The starting design is a 79-residue, three-helix minibinder aimed at bacterial ribosome-binding factor A. All structures here are computed, and each effect on binding is a model's judgment of the interface rather than a measurement.

Target sequence: MSKRTEQIGGIIAKIISKILRDEIRDPRLGGLITITGVDVSKDLRNARVYWSVIGDEEVWREAEDGFKKAKGYIQRLVAQRLILKVTPRLEFVPDHTMERAQRIEMIIEELTHKDGE

Starting binder: SEEEEEIRRRAAELMREIREIYEELKELGADPRVLEKFQELFEEFAKIPRFTSASLRIYAALLERFYNKAKEILAKAKQ

Co-folded model of the target and the binder:
Amino acid sequence: MSKRTEQIGGIIAKIISKILRDEIRDPRLGGLITITGVDVSKDLRNARVYWSVIGDEEVWREAEDGFKKAKGYIQRLVAQRLILKVTPRLEFVPDHTMERAQRIEMIIEELTHKDGE
Amino acid sequence: SEEEEEIRRRAAELMREIREIYEELKELGADPRVLEKFQELFEEFAKIPRFTSASLRIYAALLERFYNKAKEILAKAKQ
């Protein structure tokens, strides 16, 4: 990952976080959503926007639907605020790293646990 | 970044060492249920994205825990 793509990713993350706070009224995106990272392609034409939300499966599904609905609007706002000739096309991807981390910790604990102790 | 590159190098080293421990446990005839859990862990680690700073740090921290536990298991198996 280059310094340029890292810098652009950081800028996009900050812009989208502000948009979610200030510009979005869709209740499906009203939860505690965090932008966990932005992976910008080397040609700067595409960006994967990783997000997480605090909640159960229903909250995650609603957020995914909300991002799908709001994608075009968010894309336009990012284009207005990002000082580049071409704005990367955004793809919103759920980041389940914390759930997976919890599962990993559970399996590690099980490595030494004896059944029936 | 330079810090992230160091984290990637350390994580790769840890994974290599854990896989060596796994192979040694197989040679020692370790409990098949323990070996199965090693395999489950390998699969779960493979599913963590490592292209964001947060997920990379989580990945590396969990690998440290796995490594320490794997060493404990190997030490017991040699007793």

The binder's second and third helices lie against a target helix that presents nonpolar Ile104, Ile107, Ile108 and Leu111, bordered by charged Arg100, Arg103, Glu105 and Glu110. The loop between those binder helices reaches the target's strands at Asp39 and Tyr50, while the binder's N-terminus sits near target Glu6. Each step substitutes binder residues in the baseline, the best design so far.

## Step 1: Positions 51 and 69

Q: What follows from changing phenylalanine 51 to valine in the loop and lysine 69 to tyrosine in the third helix?

A: The pair is predicted to be tolerated, and the baseline stays. Binder Val51 still meets target Asp39 and Tyr50, suggesting that no ring is needed there. Binder Tyr69 keeps lysine's contact with target Thr112 but gives up Ile108 and Leu111.

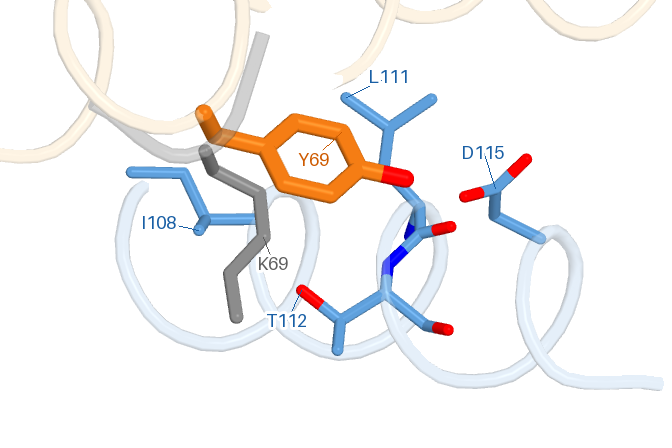
Lysine 69 to tyrosine near target Ile108, Leu111 and Thr112, with the old side chain gray, the new one orange and target residues blue. Only one of the repeated predictions is pictured each time, with dashes for its possible hydrogen bonds; some don't hold up in repeat predictions, and the text doesn't count them.

## Step 2: Positions 41, 49, 58 and 66

Q: How do leucine 41 to alanine, proline 49 to threonine, isoleucine 58 to leucine and phenylalanine 66 to valine fare together?

A: Predicted binding hardly moves. Shrinking binder residue 41 loses target Ile104 and Ile108, leaving Ile107, but binder Val66 now touches Ile108. Binder Leu58 shifts from target Thr97 to Met98 and Ala101, and binder Thr49 finds no lasting partner. Gains may offset losses.

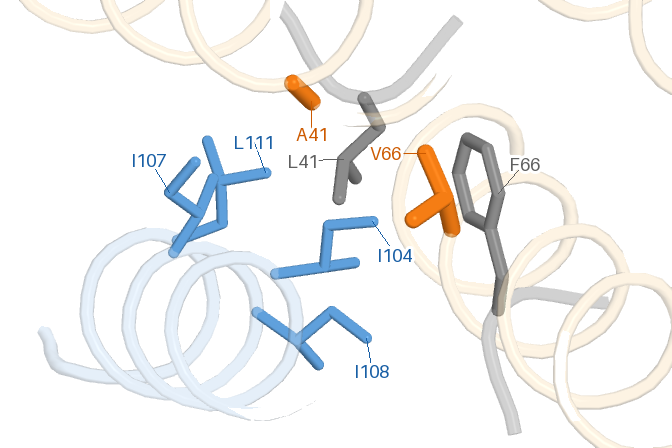
Leucine 41 to alanine and phenylalanine 66 to valine, with target Ile104, Ile107, Ile108 and Leu111.

## Step 3: Position 65

Q: Does changing arginine 65 to lysine, in the third helix, matter?

A: This substitution is predicted to be tolerated. Both side chains are long and positive, and either forms a salt bridge with target Glu105.

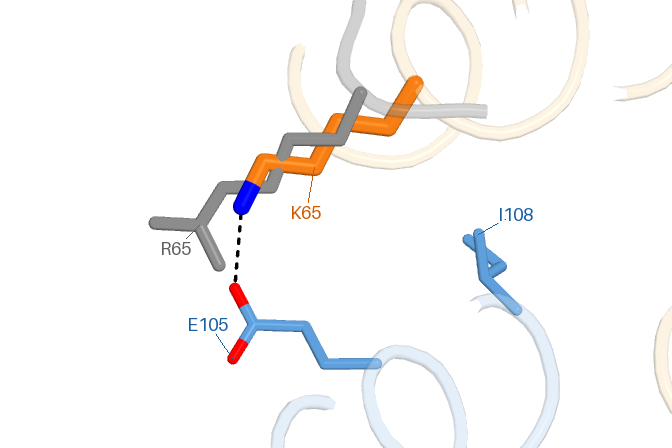
Arginine 65 to lysine beside target Glu105 and Ile108.

## Step 4: Positions 45, 49, 51 and 62

Q: What about phenylalanine 45 to leucine, proline 49 to arginine, phenylalanine 51 to isoleucine and leucine 62 to tyrosine?

A: The set is predicted to diminish binding and is dropped. Binder Tyr62 gains a hydrogen bond to target Glu105 but leaves Ile104, which binder Leu45 still touches. In the binder's loop, Ile51 loses target Asp39 and Tyr50, and Arg49 has no stable contact. No single substitution can be blamed.

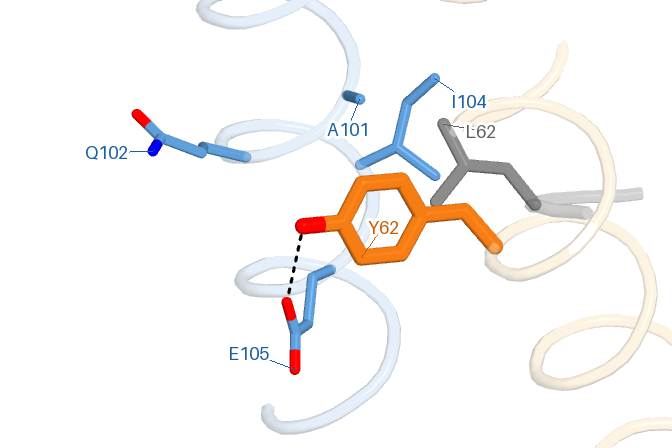
Leucine 62 to tyrosine among target Ala101, Ile104 and Glu105.

## Step 5: Positions 1, 41, 44 and 65

Q: What happens with serine 1 to lysine, leucine 41 to lysine, glutamate 44 to proline and arginine 65 to lysine?

A: Together they are predicted to be severely damaging. The model cannot place this binder reliably, so any explanation is inference. Proline at binder position 44 could distort the second helix and cannot form glutamate's salt bridges to target Arg100 and Arg103. Binder Lys41 would also bring a charge against the target's isoleucines.

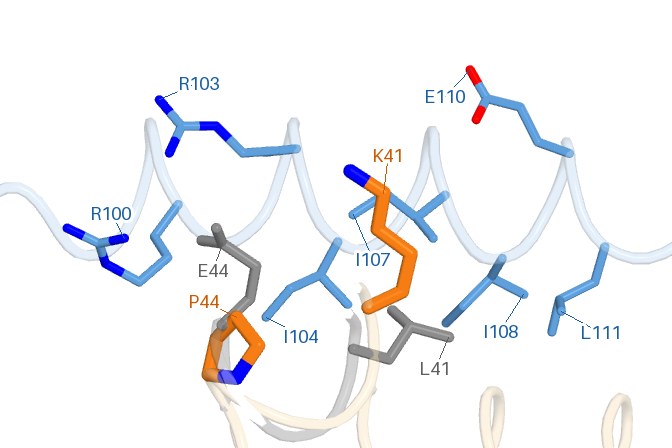
Leucine 41 to lysine and glutamate 44 to proline, laid onto the earlier pose, near target Arg100, Arg103, Ile104 and Ile107.

## Step 6: Positions 37, 38, 58 and 62

Q: How does the binder take lysine 37 to arginine, phenylalanine 38 to methionine, isoleucine 58 to leucine and leucine 62 to glutamate?

A: The prediction is essentially unchanged. Binder Arg37 lacks the salt bridge to target Glu110, Met38 only grazes target Leu111, and binder Glu62 sits near the like charge of target Glu105. New packing, of binder Leu58 on target Ala101 and binder Phe66 on target Ile108, may compensate.

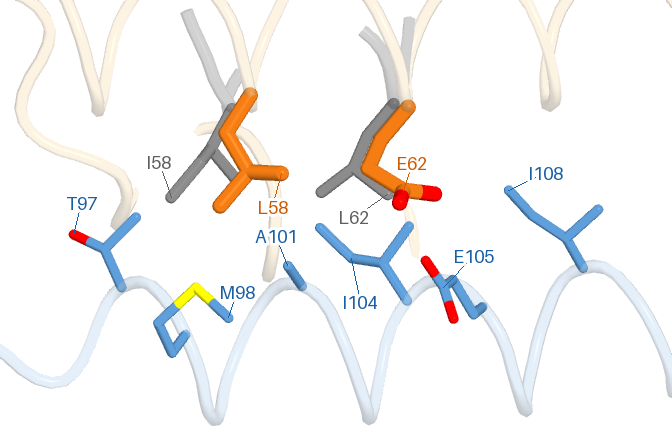
Leucine 62 to glutamate and isoleucine 58 to leucine, with target Thr97, Ala101, Ile104 and Glu105.

## Step 7: Positions 41 and 45

Q: What comes of leucine 41 to asparagine and phenylalanine 45 to tyrosine, both in the second helix?

A: These are predicted to be tolerated. Polar binder Asn41 merely brushes target Ile104 and Ile107, while binder Tyr45 keeps a ring against Ile104. As in step 2, leucine's broad contact at position 41 looks dispensable.

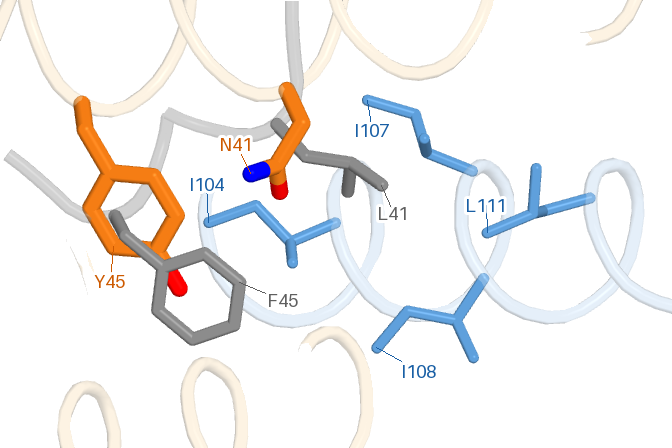
Leucine 41 to asparagine and phenylalanine 45 to tyrosine, facing target Ile104, Ile107 and Ile108.

## Step 8: Positions 4 and 62

Q: What is the effect of glutamate 4 to arginine, in the first helix, with leucine 62 to threonine?

A: Binding is predicted to stay about level. Binder Arg4 removes a negative charge near target Glu6 and rests on target Met1. The smaller binder Thr62 holds target Ile104 but loses Ala101 and Glu105, so the effects could cancel.

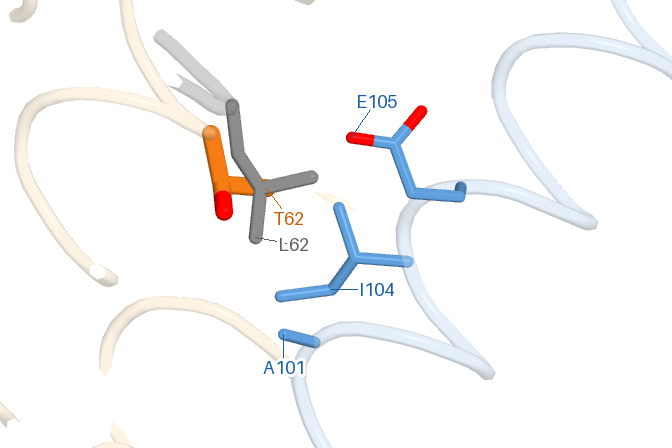
Leucine 62 to threonine beside target Ala101, Ile104 and Glu105.

## Step 9: Positions 4 and 55

Q: What about glutamate 4 to histidine, with serine 55 to glutamine in the third helix?

A: The pair is predicted to boost binding and becomes the baseline. Binder His4 packs against target Glu6 and hydrogen-bonds to it, replacing a likely repulsion, and binder Ser1 gains a backbone hydrogen bond with target Met1. Binder Gln55 trades serine's packing on target Thr97 for light contact with Tyr50, Asp95 and Thr97. The N-terminal contacts are a plausible cause, though neither substitution is tested alone.

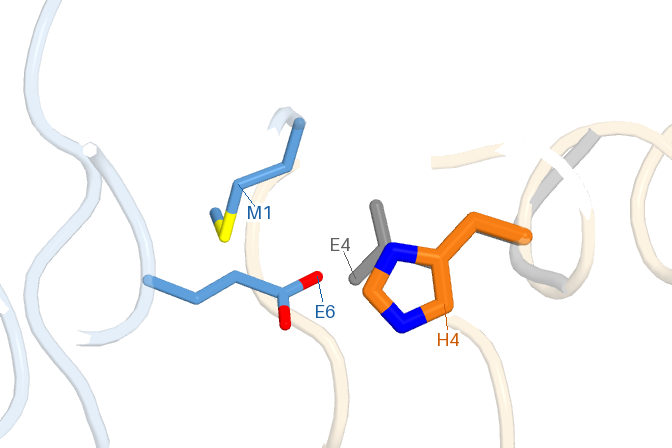
Glutamate 4 to histidine near target Met1 and Glu6, with the old binder laid onto the new pose.

## Step 10: Positions 40 and 62

Q: How do glutamate 40 to lysine, in the second helix, and leucine 62 to phenylalanine fare?

A: Both together are predicted to be tolerated. Binder Lys40 forfeits a salt bridge with target Arg103 but still lies on Ile107. Binder Phe62 covers target Ala101, Ile104 and Glu105 as leucine does, so the site apparently has room for a ring.

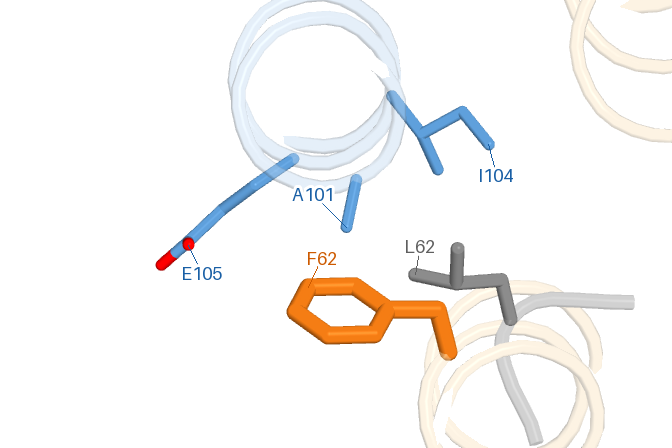
Leucine 62 to phenylalanine against target Ala101, Ile104 and Glu105.

## Step 11: Positions 44, 54, 65 and 73

Q: What follows from glutamate 44 to aspartate, alanine 54 to isoleucine, arginine 65 to leucine and isoleucine 73 to valine?

A: Predicted binding diminishes sharply. The shorter binder Asp44 keeps the salt bridge to target Arg103 but stops packing on Arg103 and Ile104. Uncharged binder Leu65 cannot pair with target Glu105, binder Val73 loses target Thr112, and binder Ile54 has no steady partner. Binder His4 also leaves target Glu6. Several of these losses may add up.

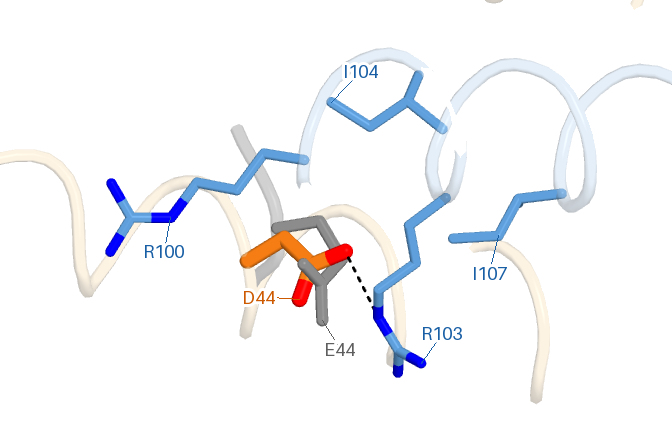
Glutamate 44 to aspartate near target Arg100, Arg103 and Ile104.

## Step 12: Positions 4 and 54

Q: What do histidine 4 to tyrosine and alanine 54 to threonine do?

A: They are predicted to be neutral. Binder Tyr4 lacks the hydrogen bond to target Glu6 but packs on both Met1 and Glu6, suggesting that a ring's surface can stand in for that bond. Binder Thr54, like alanine, only skims target Thr36.

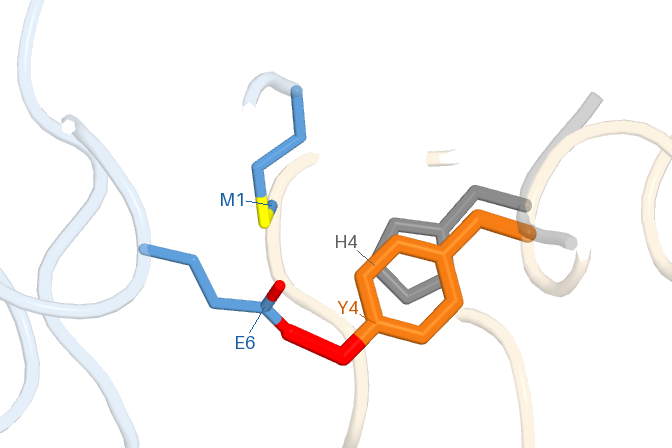
Histidine 4 to tyrosine beside target Met1 and Glu6.

## Step 13: Positions 37 and 62

Q: What happens with lysine 37 to methionine and leucine 62 to lysine?

A: This combination is predicted to be damaging. Binder Met37 preserves the packing but loses the salt bridge to target Glu110, while binder Lys62 gains one with target Glu105. Step 6 loses the Glu110 bridge without a net cost, so that loss is an unconvincing explanation. Binder His4 also parts from target Glu6, and binder Phe38 from target Leu111, which may matter more.

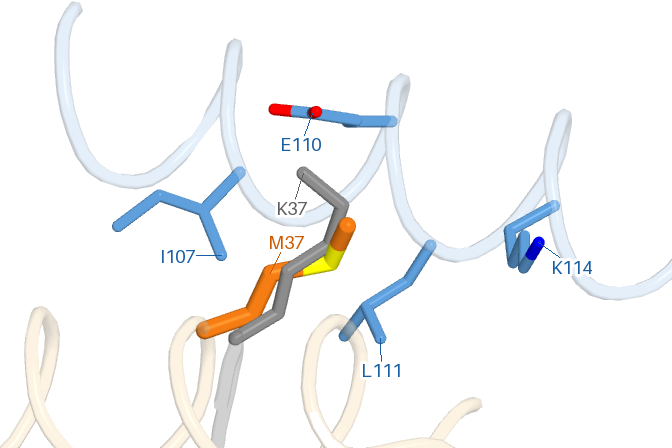
Lysine 37 to methionine with target Ile107, Glu110 and Leu111.

## Step 14: Position 37

Q: What does lysine 37 to arginine do alone?

A: On its own it is predicted to be tolerated. Like lysine, binder Arg37 lays its long chain along target Ile107 and Leu111 and pairs its charge with target Glu110.

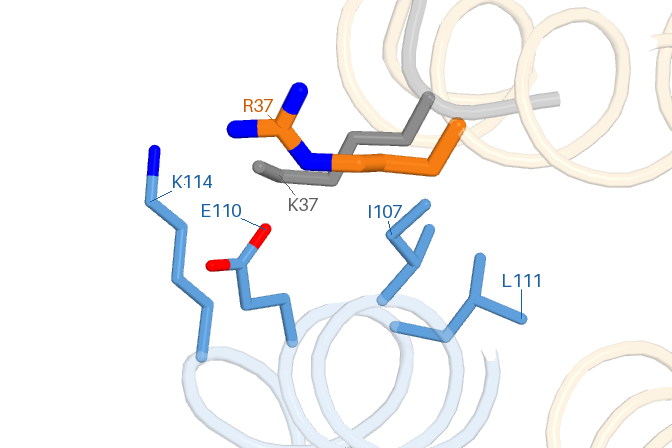
Lysine 37 to arginine with target Ile107, Glu110 and Leu111.

## Step 15: Position 51

Q: What results from changing phenylalanine 51 to glycine in the loop?

A: The substitution is predicted to be advantageous and joins the baseline. The ring's contacts with target Asp39, Arg48 and Tyr50 give way to glancing ones with Met1 and Asp39, while binder Gln55 settles on target Tyr50. Valine and isoleucine bring no gain in their earlier combinations, so glycine's flexibility or lack of a side chain may let the loop sit better.

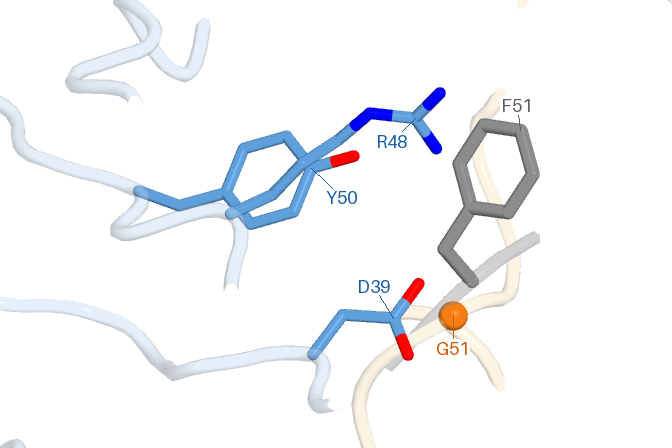
Phenylalanine 51 to glycine near target Asp39, Arg48 and Tyr50.

## Step 16: Positions 34 and 55

Q: How about valine 34 to methionine, in the second helix, with glutamine 55 to valine?

A: The pair is predicted to diminish binding greatly. Binder Met34, like valine, scarcely reaches target Leu111. Binder Val55 leaves target Tyr50 for Thr97, and binder Ser1 loses its hydrogen bonds to target Met1 and Glu6. The shorter side chain at 55 may shift the pose, but its role is not isolated.

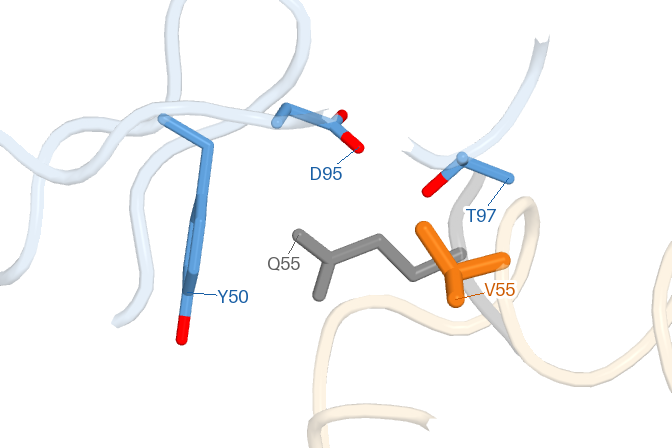
Glutamine 55 to valine among target Tyr50, Asp95 and Thr97.

## Step 17: Positions 18, 28, 41 and 54

Q: What comes of isoleucine 18 to valine, leucine 28 to valine, leucine 41 to isoleucine and alanine 54 to leucine?

A: The set is predicted to boost binding, and all of it enters the baseline. The substituted residues' own contacts do not explain why: binder Val18 and Val28 lie off the interface, Leu54 only grazes target Thr36, and binder Ile41 keeps just target Ile107. The binder may settle differently, since its Val34 now meets target Leu111, its Phe66 meets target Ile108, and its Gln55 hydrogen-bonds to target Asp95.

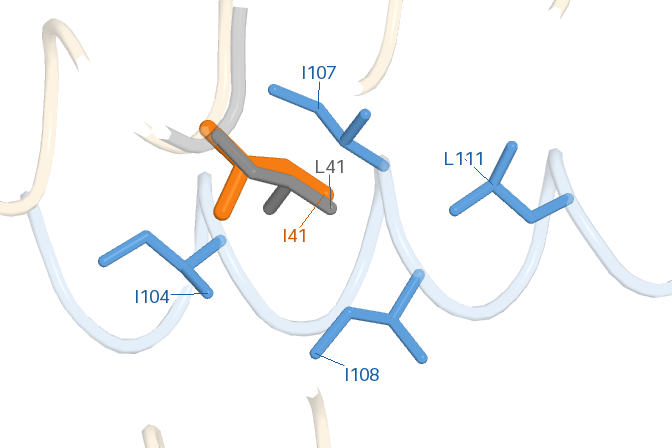
Leucine 41 to isoleucine facing target Ile104, Ile107 and Ile108.

## Step 18: Position 58

Q: What is the effect of isoleucine 58 to histidine, in the third helix?

A: Histidine here is predicted to be damaging, and the baseline stays. Where isoleucine packs on target Thr97, the polar ring makes only faint contact with Thr97 and Ala101. Binder Ser1 and His4 also lose their hydrogen bonds to target Glu6. With leucine accepted in earlier combinations, this position seems to prefer an aliphatic side chain.

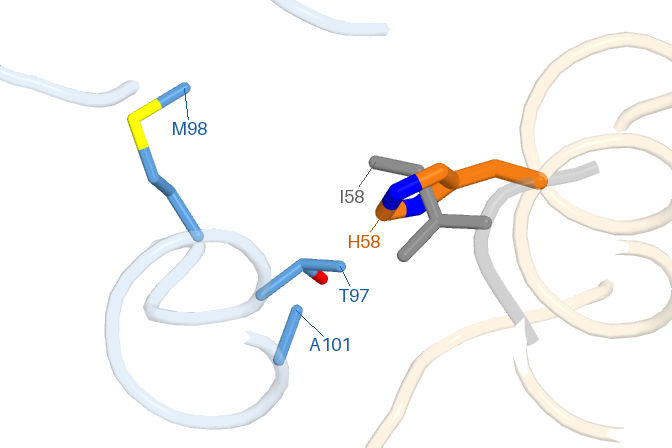
Isoleucine 58 to histidine near target Thr97, Met98 and Ala101.

## The resulting design

The best design carries the substitutions of steps 9, 15 and 17. It is predicted to bind far better than the starting design, with a confidently modelled interface.

Final binder: SEEHEEIRRRAAELMREVREIYEELKEVGADPRVLEKFQEIFEEFAKIPRGTSLQLRIYAALLERFYNKAKEILAKAKQ

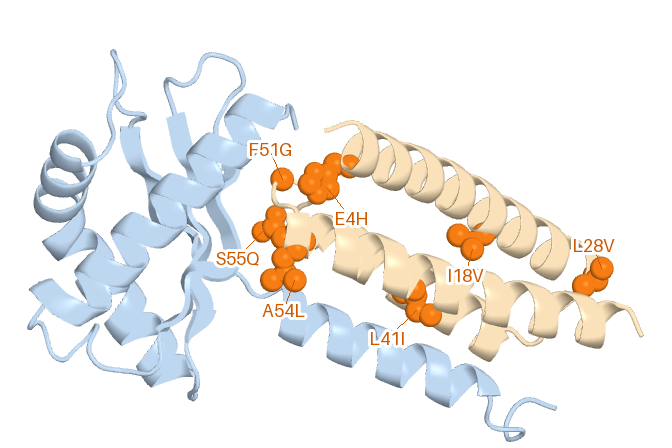
The final complex, with the target pale blue, the binder pale orange and side chains that differ from the start as orange spheres.

The predictions favor nonpolar cover for the target's Ile104, Ile107, Ile108 and Leu111, supplied by binder Val34, Phe38, Ile41, Phe45, Leu62, Phe66 and Ile73, although positions 41 and 62 accept considerable variety. Around that patch they favor long charged side chains: binder Glu44 for target Arg100 and Arg103, and lysine or arginine at binder positions 37 and 65 for target Glu110 and Glu105.

Toward the target's strands, the favored binder has glycine at 51, glutamine at 55 reaching target Tyr50 and Asp95, and an aliphatic residue at 58. Histidine or tyrosine at binder position 4 suits target Met1 and Glu6, and weakened contact with this end of the target accompanies several predicted declines.

The clearest thing to avoid is histidine at binder position 58. Proline or aspartate at 44, lysine at 41 or 62, valine at 55 and leucine at 65 also deserve caution, though each is predicted to be damaging only in combination with other substitutions.